Designing a minibinder against the lipoprotein Blc

How does a small protein grip a surface that mixes oily side chains, charged groups and exposed backbone? Hydrophobic groups gain from burial, while polar groups need new partners for the water they give up. This is the problem that the bacterial outer membrane lipoprotein Blc poses to an 84-residue minibinder. Every structure and binding effect here is computed, not measured.

Target sequence: MMNKTNLKLRKLTIALCAALLSGCATTKLPDIKPVPNVELSRFMGSWYVIGVIPTYIEKEAYNSVESYKLDADGTIATTFTFNKGAFEGPVKTYTPRGFVVENTNNAEWGMRFIWPIKAEYKIAYLSADYGQTIIARNARDYVWIMARTPVIADSEYKTLTDYVAGLGYDISKLQKVPQQSLNDRNKAKGK

Starting binder, our first working design: MELRVSLDESGLMLILEADGEKSIIFKNADPDDVENLLFFVLDLYFDGNEPEEWDEEEIEALFSAKEQAKELVRERLAAEAAAQ

Here is the predicted structure of the unmutated complex.
Amino acid sequence: MMNKTNLKLRKLTIALCAALLSGCATTKLPDIKPVPNVELSRFMGSWYVIGVIPTYIEKEAYNSVESYKLDADGTIATTFTFNKGAFEGPVKTYTPRGFVVENTNNAEWGMRFIWPIKAEYKIAYLSADYGQTIIARNARDYVWIMARTPVIADSEYKTLTDYVAGLGYDISKLQKVPQQSLNDRNKAKGK
Amino acid sequence: MELRVSLDESGLMLILEADGEKSIIFKNADPDDVENLLFFVLDLYFDGNEPEEWDEEEIEALFSAKEQAKELVRERLAAEAAAQ
């Protein structure tokens, strides 16, 4: 139970934290322009996370996969899984729900992990074959480089990381996500 | 606003319910996973809302839901350990 003094201190702390995170204390970067259009049915299915500036929940993530399914109500059922700490680490699973933002041609979603917050989710890059994508945020705090396969060529990864740099991210924070090849996953599963 | 934290019938999924909306937020979580999720959610809250939009009751409810969720997870893990 908080008394009046502790309540006032919490309000001050919250206000200070938000002032540091808002545009009031720092120069706001230009908004990231999402891709002009996304065909949702083609975007659905599984995406392997190849590179990341990670959130708190995906630190030390291995074999990260984001899977999307479009539900009849127009929202997107999402399953995010990874092994924590090692390829053999415990599997962590999160099931946020995506809400497509009106008038964005499906290229921006609000991703809800916990009410009341829908996290910004901008599709900033999508290859013509829907094989590679970059999910970005205006704050340049987190980014996801994703592909339909767990392994991509080094030259393709370099091109995608250059794209992320071009969006205004500090790519010294970008980490390659450890991914087992499909063959290695099938061998482990077969044992 | 009223936030309710519960486990599903399997005991594996944490459910957060607010104003008739359910969020299934964890599977196989431990207390550190709950703590890290709160910090992530608060980071998104402050990034997505201007200071004049902040709602102290929503922020306090998120902290309270975090503590409730951690306690539910601790109780589940203790029960699993006792059953071994």

1. What happens if we mutate the binder's glutamate 21 to glutamine, aspartate 33 to alanine and tyrosine 45 to histidine? Predicted affinity is lower. Originally, Glu21 pairs with target Arg112, Asp33 pairs with target Lys84 and Lys92, and Tyr45 touches target Ile117. Losing salt bridges may hurt, but the new design cannot be placed reliably.

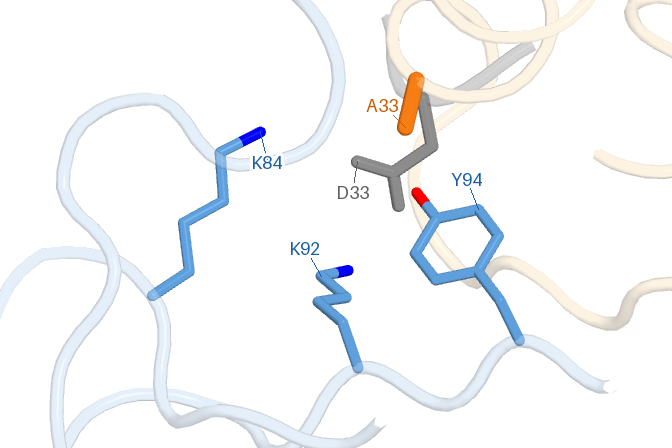
Aspartate 33 to alanine near target Lys84 and Lys92, with the old side chain gray, the new one orange and target residues blue. These views use one predicted model apiece and draw its polar contacts as dashes; a bond that most other predictions lack is treated as absent in the text.

2. Does methionine 1 to tryptophan help? It is expected to reduce affinity. Met1 rests against target Trp115, where a rigid ring may fit less easily than a flexible chain, though the new arrangement is uncertain.

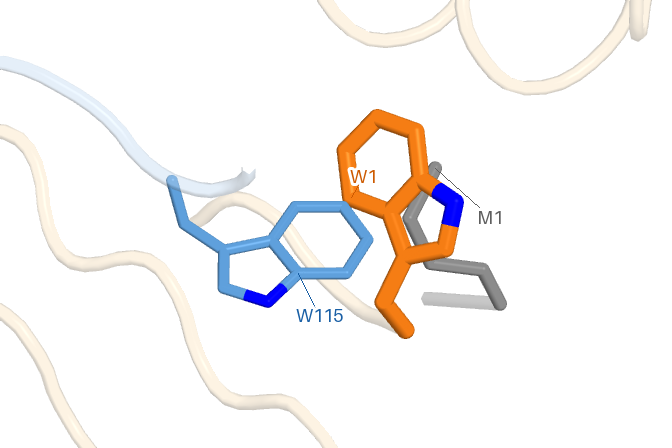
Methionine 1 to tryptophan beside target Trp115.

3. What about aspartate 33 to glutamate with glutamate 60 to glutamine? This is a poorer predicted binder, with no dependable placement. Glu60 only grazes target Leu7 and Arg10. Position 33 keeps its charge, so length may matter beside the target lysines, but either mutation could be responsible.

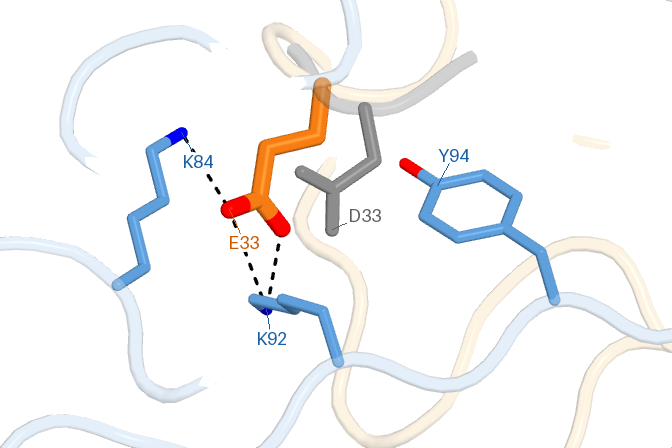
Aspartate 33 to glutamate near target Lys84, Lys92 and Tyr94.

4. How does alanine 18 to tyrosine fare? Predicted affinity is essentially unchanged, and we keep alanine. Both side chains reach target Trp115 from the binder's second strand, while binder Lys27 loses its packing against target Thr93. The ring seems tolerated without net benefit.

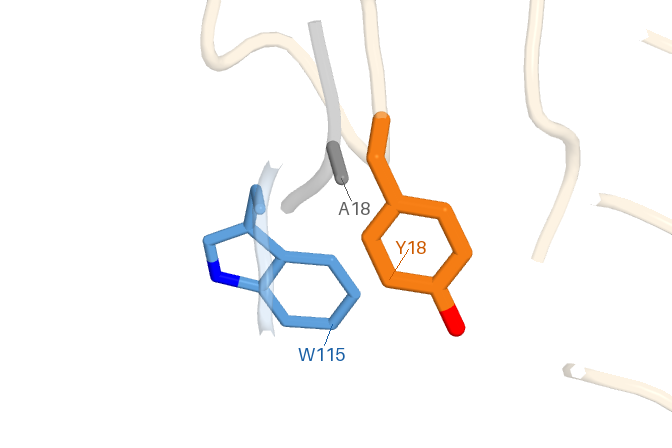
Alanine 18 to tyrosine beside target Trp115.

5. Suppose we combine methionine 1 to tyrosine, alanine 18 to tryptophan and aspartate 19 to isoleucine? Predicted affinity falls. All three original residues border target Trp115, Asp19 only marginally. Added bulk may crowd that ring, but no trustworthy complex emerges to confirm it.

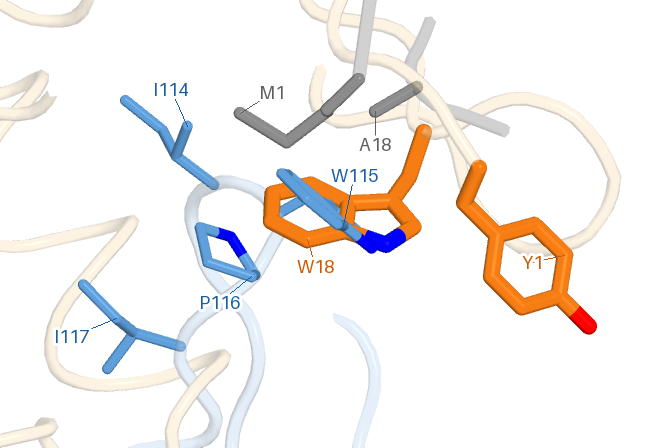
Methionine 1 to tyrosine and alanine 18 to tryptophan near target Ile114 through Ile117.

6. What follows from phenylalanine 40 to glutamine and leucine 62 to aspartate? The pair is expected to reduce affinity. From the binder's first helix, Phe40 nestles among target Thr55, Tyr56, Ile57 and Phe113, while Leu62 skims the target's Trp115 loop. The new contacts are unresolved, but polar replacements probably suit these oily surfaces poorly.

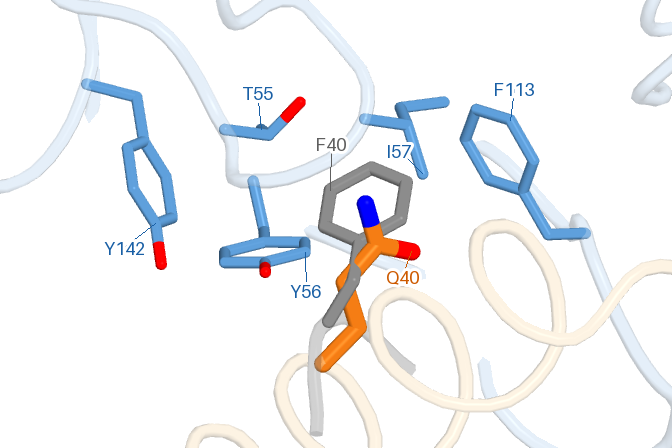
Phenylalanine 40 to glutamine among target Thr55, Tyr56, Ile57 and Phe113.

7. And methionine 13 to histidine, glutamate 21 to tryptophan and phenylalanine 46 to leucine? We get a poorer predicted binder of uncertain orientation. Met13 and Phe46 have little contact to lose, so suspicion falls, without proof, on removing Glu21's salt bridge to target Arg112.

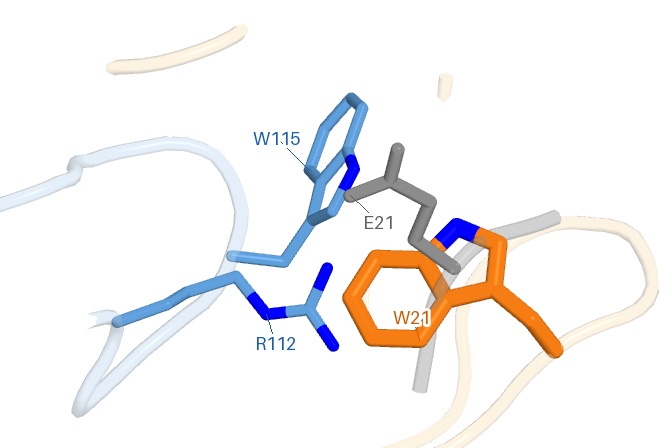
Glutamate 21 to tryptophan near target Arg112 and Trp115.

8. What do aspartate 33 to arginine and phenylalanine 63 to isoleucine do? They lower predicted affinity. Arginine plausibly repels the target lysines that Asp33 attracts, and the Phe63 ring that meets target Arg10 is gone. No convincing complex shows which matters more.

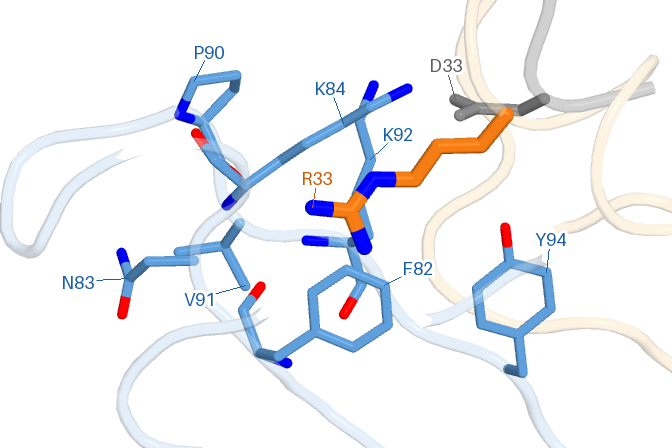
Aspartate 33 to arginine near target Lys84, Lys92 and Tyr94.

9. Is leucine 62 to tyrosine an improvement? No, predicted affinity is lower. Leu62, in the binder's second helix, lightly brushes target Ile114 through Ile117. Both tyrosine and the earlier aspartate bring polar groups to this hydrophobic loop, a possible cost, although neither can be located with confidence.

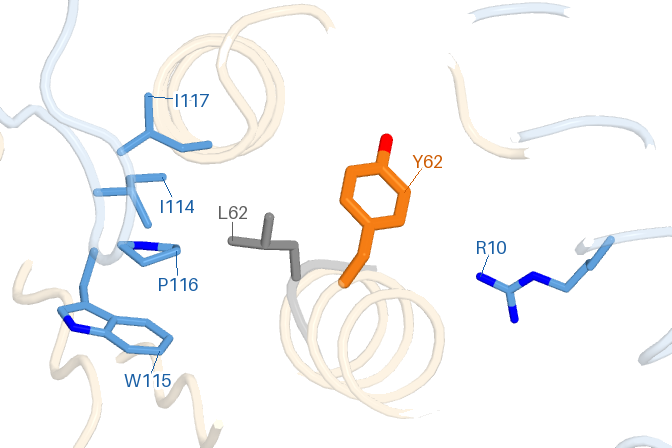
Leucine 62 to tyrosine near target Arg10 and Ile114 through Ile117.

10. How about alanine 18 to glutamate, valine 41 to tyrosine and glutamate 56 to leucine? Together they are expected to reduce affinity. Ala18 touches target Trp115, Val41 meets target Ile114, and Glu56 hardly reaches target Leu7 and Lys11. Charge or bulk may disturb the hydrophobic contacts, but the resulting geometry is unclear.

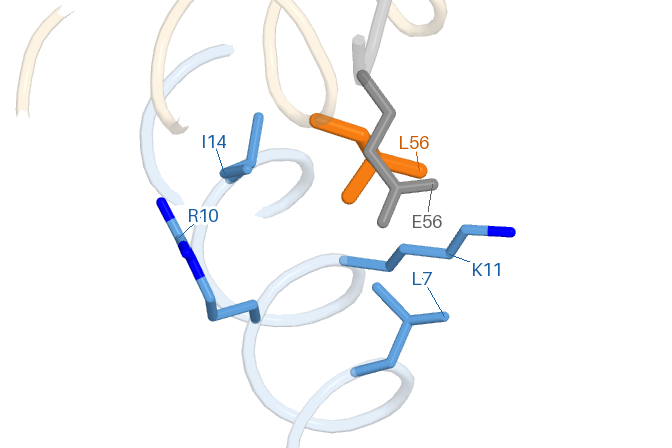
Glutamate 56 to leucine near target Leu7, Arg10, Lys11 and Ile14.

11. What would you expect of leucine 44 to glutamate? Predicted affinity is higher, and this becomes the working design. Leu44, in the first helix, contacts target Ala119. Glutamate keeps that contact, reaches target Ile117 and forms a salt bridge with target Arg137, apparently outweighing repulsion from target Asp141. Elsewhere, binder Ile25 gains a backbone hydrogen bond with target Thr95, while binder Asp43 loses both its hydrogen bond to target Tyr142 and its unfavorable closeness to Asp141.

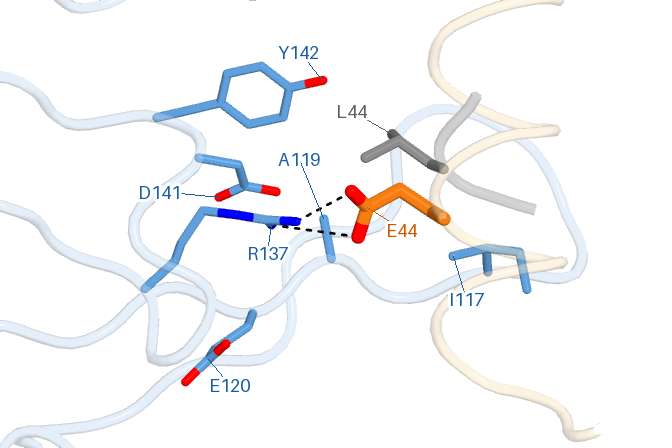
Leucine 44 to glutamate among target Ile117, Ala119, Arg137 and Asp141.

12. What if we mutate isoleucine 24 to proline and phenylalanine 26 to valine? The result is a far better predicted binder, and both mutations carry forward. They lie in the binder's third strand, which pairs with the target's backbone. Pro24 retains the backbone hydrogen bond to target Thr95 and now also presses against that residue. Val26 keeps contact with target Tyr94, which binder Leu37 now reaches too, and binder Asp30 gains a salt bridge to target Lys84. Proline's rigidity and valine's smaller size may allow a closer fit.

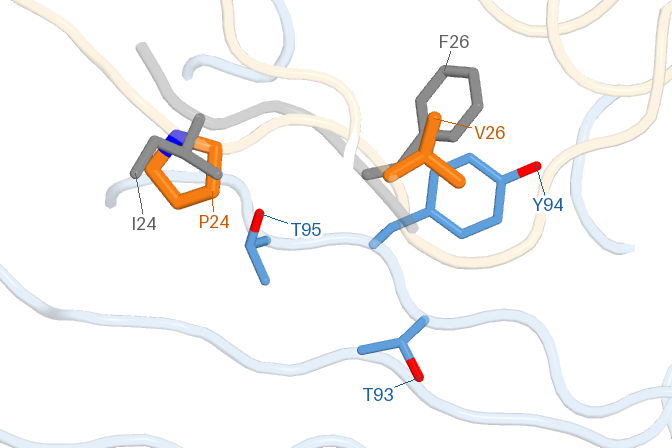
Isoleucine 24 to proline and phenylalanine 26 to valine along target Thr93, Tyr94 and Thr95.

13. Where does proline 24 to threonine take us? Predicted affinity is much lower. Threonine hydrogen-bonds to the backbone of target Thr95 and touches target Phe113, but proline's packing against Thr95 disappears. Binder Ile25 and Leu3 also lose contact with target Ile114 and Trp115, respectively. Proline's shape seems to matter, though this does not settle its share of the previous gain.

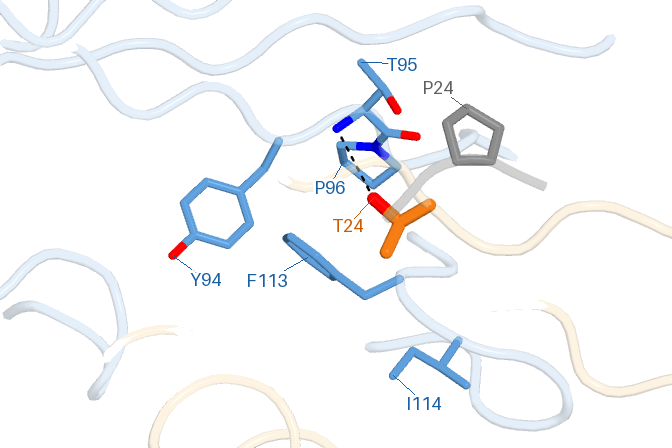
Proline 24 to threonine near target Thr95, Phe113 and Ile114.

14. Do asparagine 28 to glutamine and aspartate 43 to threonine make a difference? They are expected to reduce affinity sharply. Asn28, in a binder loop, hydrogen-bonds with target Val91 and Lys92, and Asp43 now does so with target Tyr56. Such bonds demand precise reach, which the replacements may lack, but their positions remain undetermined.

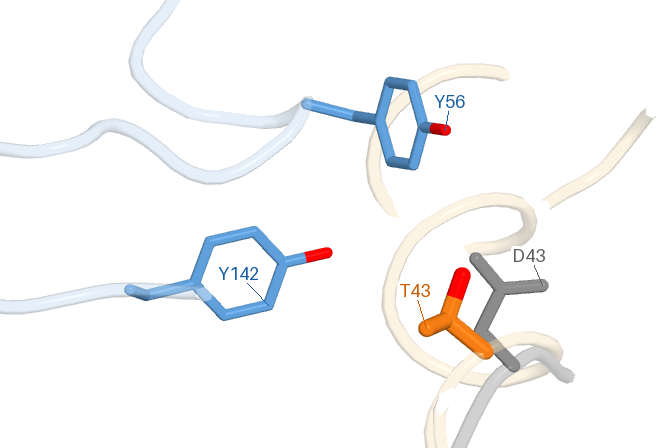
Aspartate 43 to threonine near target Tyr56 and Tyr142.

15. What comes of aspartate 33 to valine, asparagine 36 to valine and valine 41 to tyrosine? This design is a far poorer predicted binder, with no credible docking. Along the first helix, Asp33 holds the target lysines, Asn36 meets target Tyr56 and Ile57, and Val41 fits against target Ile114 and Ile117. Lost charge and crowding could both contribute.

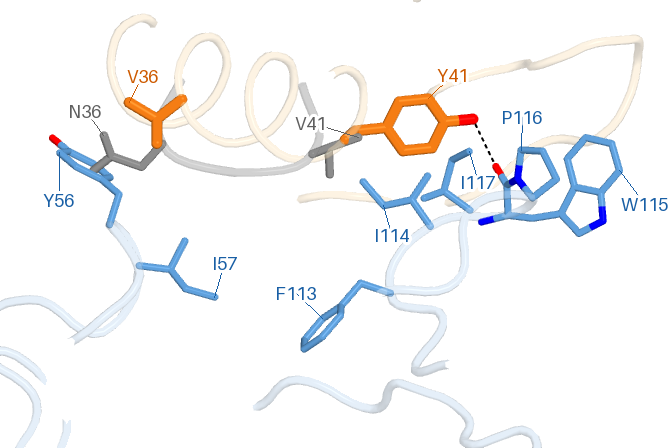
Asparagine 36 to valine and valine 41 to tyrosine near target Tyr56, Ile57, Ile114 and Ile117.

16. And leucine 16 to isoleucine with aspartate 33 to leucine? Predicted affinity drops steeply, and the complex is poorly defined. Leucine cannot replace Asp33's salt bridges, and different branching may upset Leu16's fit against target Ile114 and Trp115. We cannot separate the two effects.

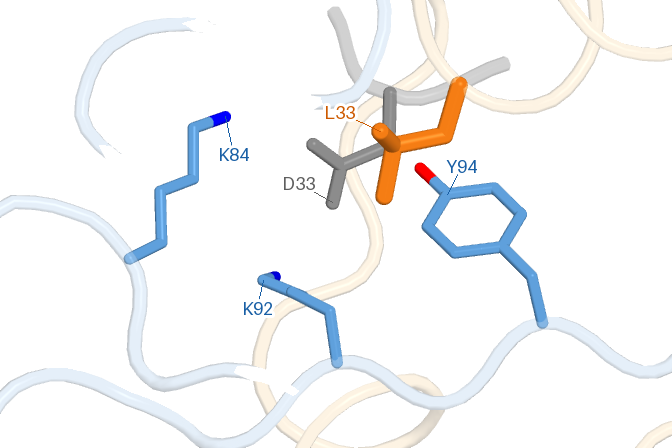
Aspartate 33 to leucine near target Lys84, Lys92 and Tyr94.

17. How do phenylalanine 39 to arginine, glycine 48 to glutamine and glutamate 58 to leucine fare? They are expected to enhance affinity, and all join the working design. Arg39 preserves phenylalanine's contact with target Tyr56. Gln48 hydrogen-bonds to the backbone of target Lys118, where glycine has no lasting partner, and Leu58 settles against target Pro116, which glutamate only grazes. Binder Glu44 also gains a hydrogen bond to the backbone of target Glu120. No single mutation can claim the credit.

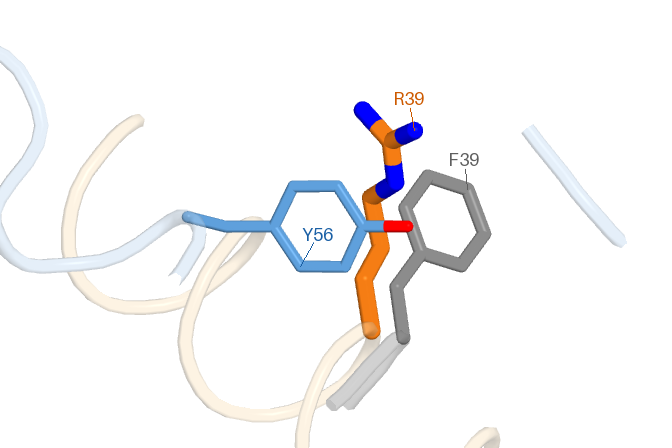
Phenylalanine 39 to arginine beside target Tyr56.

This design is the best overall and a far better predicted binder than the start, carrying Pro24, Val26, Arg39, Glu44, Gln48 and Leu58.

Final sequence: MELRVSLDESGLMLILEADGEKSPIVKNADPDDVENLLRFVLDEYFDQNEPEEWDEELIEALFSAKEQAKELVRERLAAEAAAQ

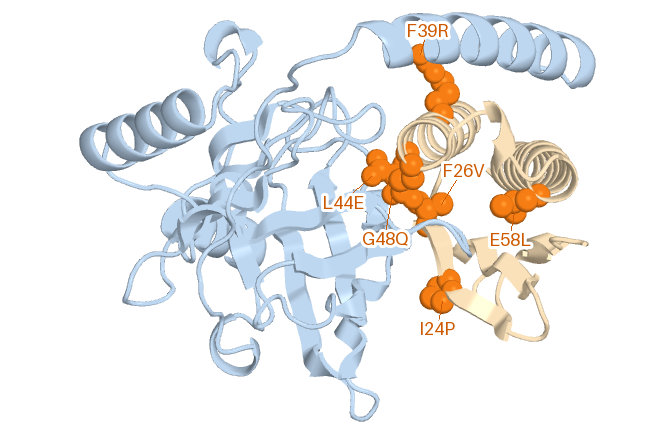
The final complex, with the target pale blue, the binder pale orange and side chains that differ from the start as orange spheres.

What, then, does Blc want? The predictions favor a binder strand paired with target Thr93 and Thr95, bearing proline at 24 together with valine at 26. They favor hydrophobic side chains at binder positions 16, 37, 40, 41, 58 and 62 around the target loop from Phe113 to Ile117. At the edges they favor matched charges, with binder Glu44 at target Arg137, Glu21 at target Arg112, and Asp30 and Asp33 at target Lys84 and Lys92, plus hydrogen bonds from binder positions 28, 43 and 48.

The predictions argue against tryptophan at binder position 1, threonine at 24 and tyrosine at 62. More tentatively, because these mutations always come with others, they discourage replacing Asp33 or Glu21, making position 40 polar, or enlarging Val41 to tyrosine.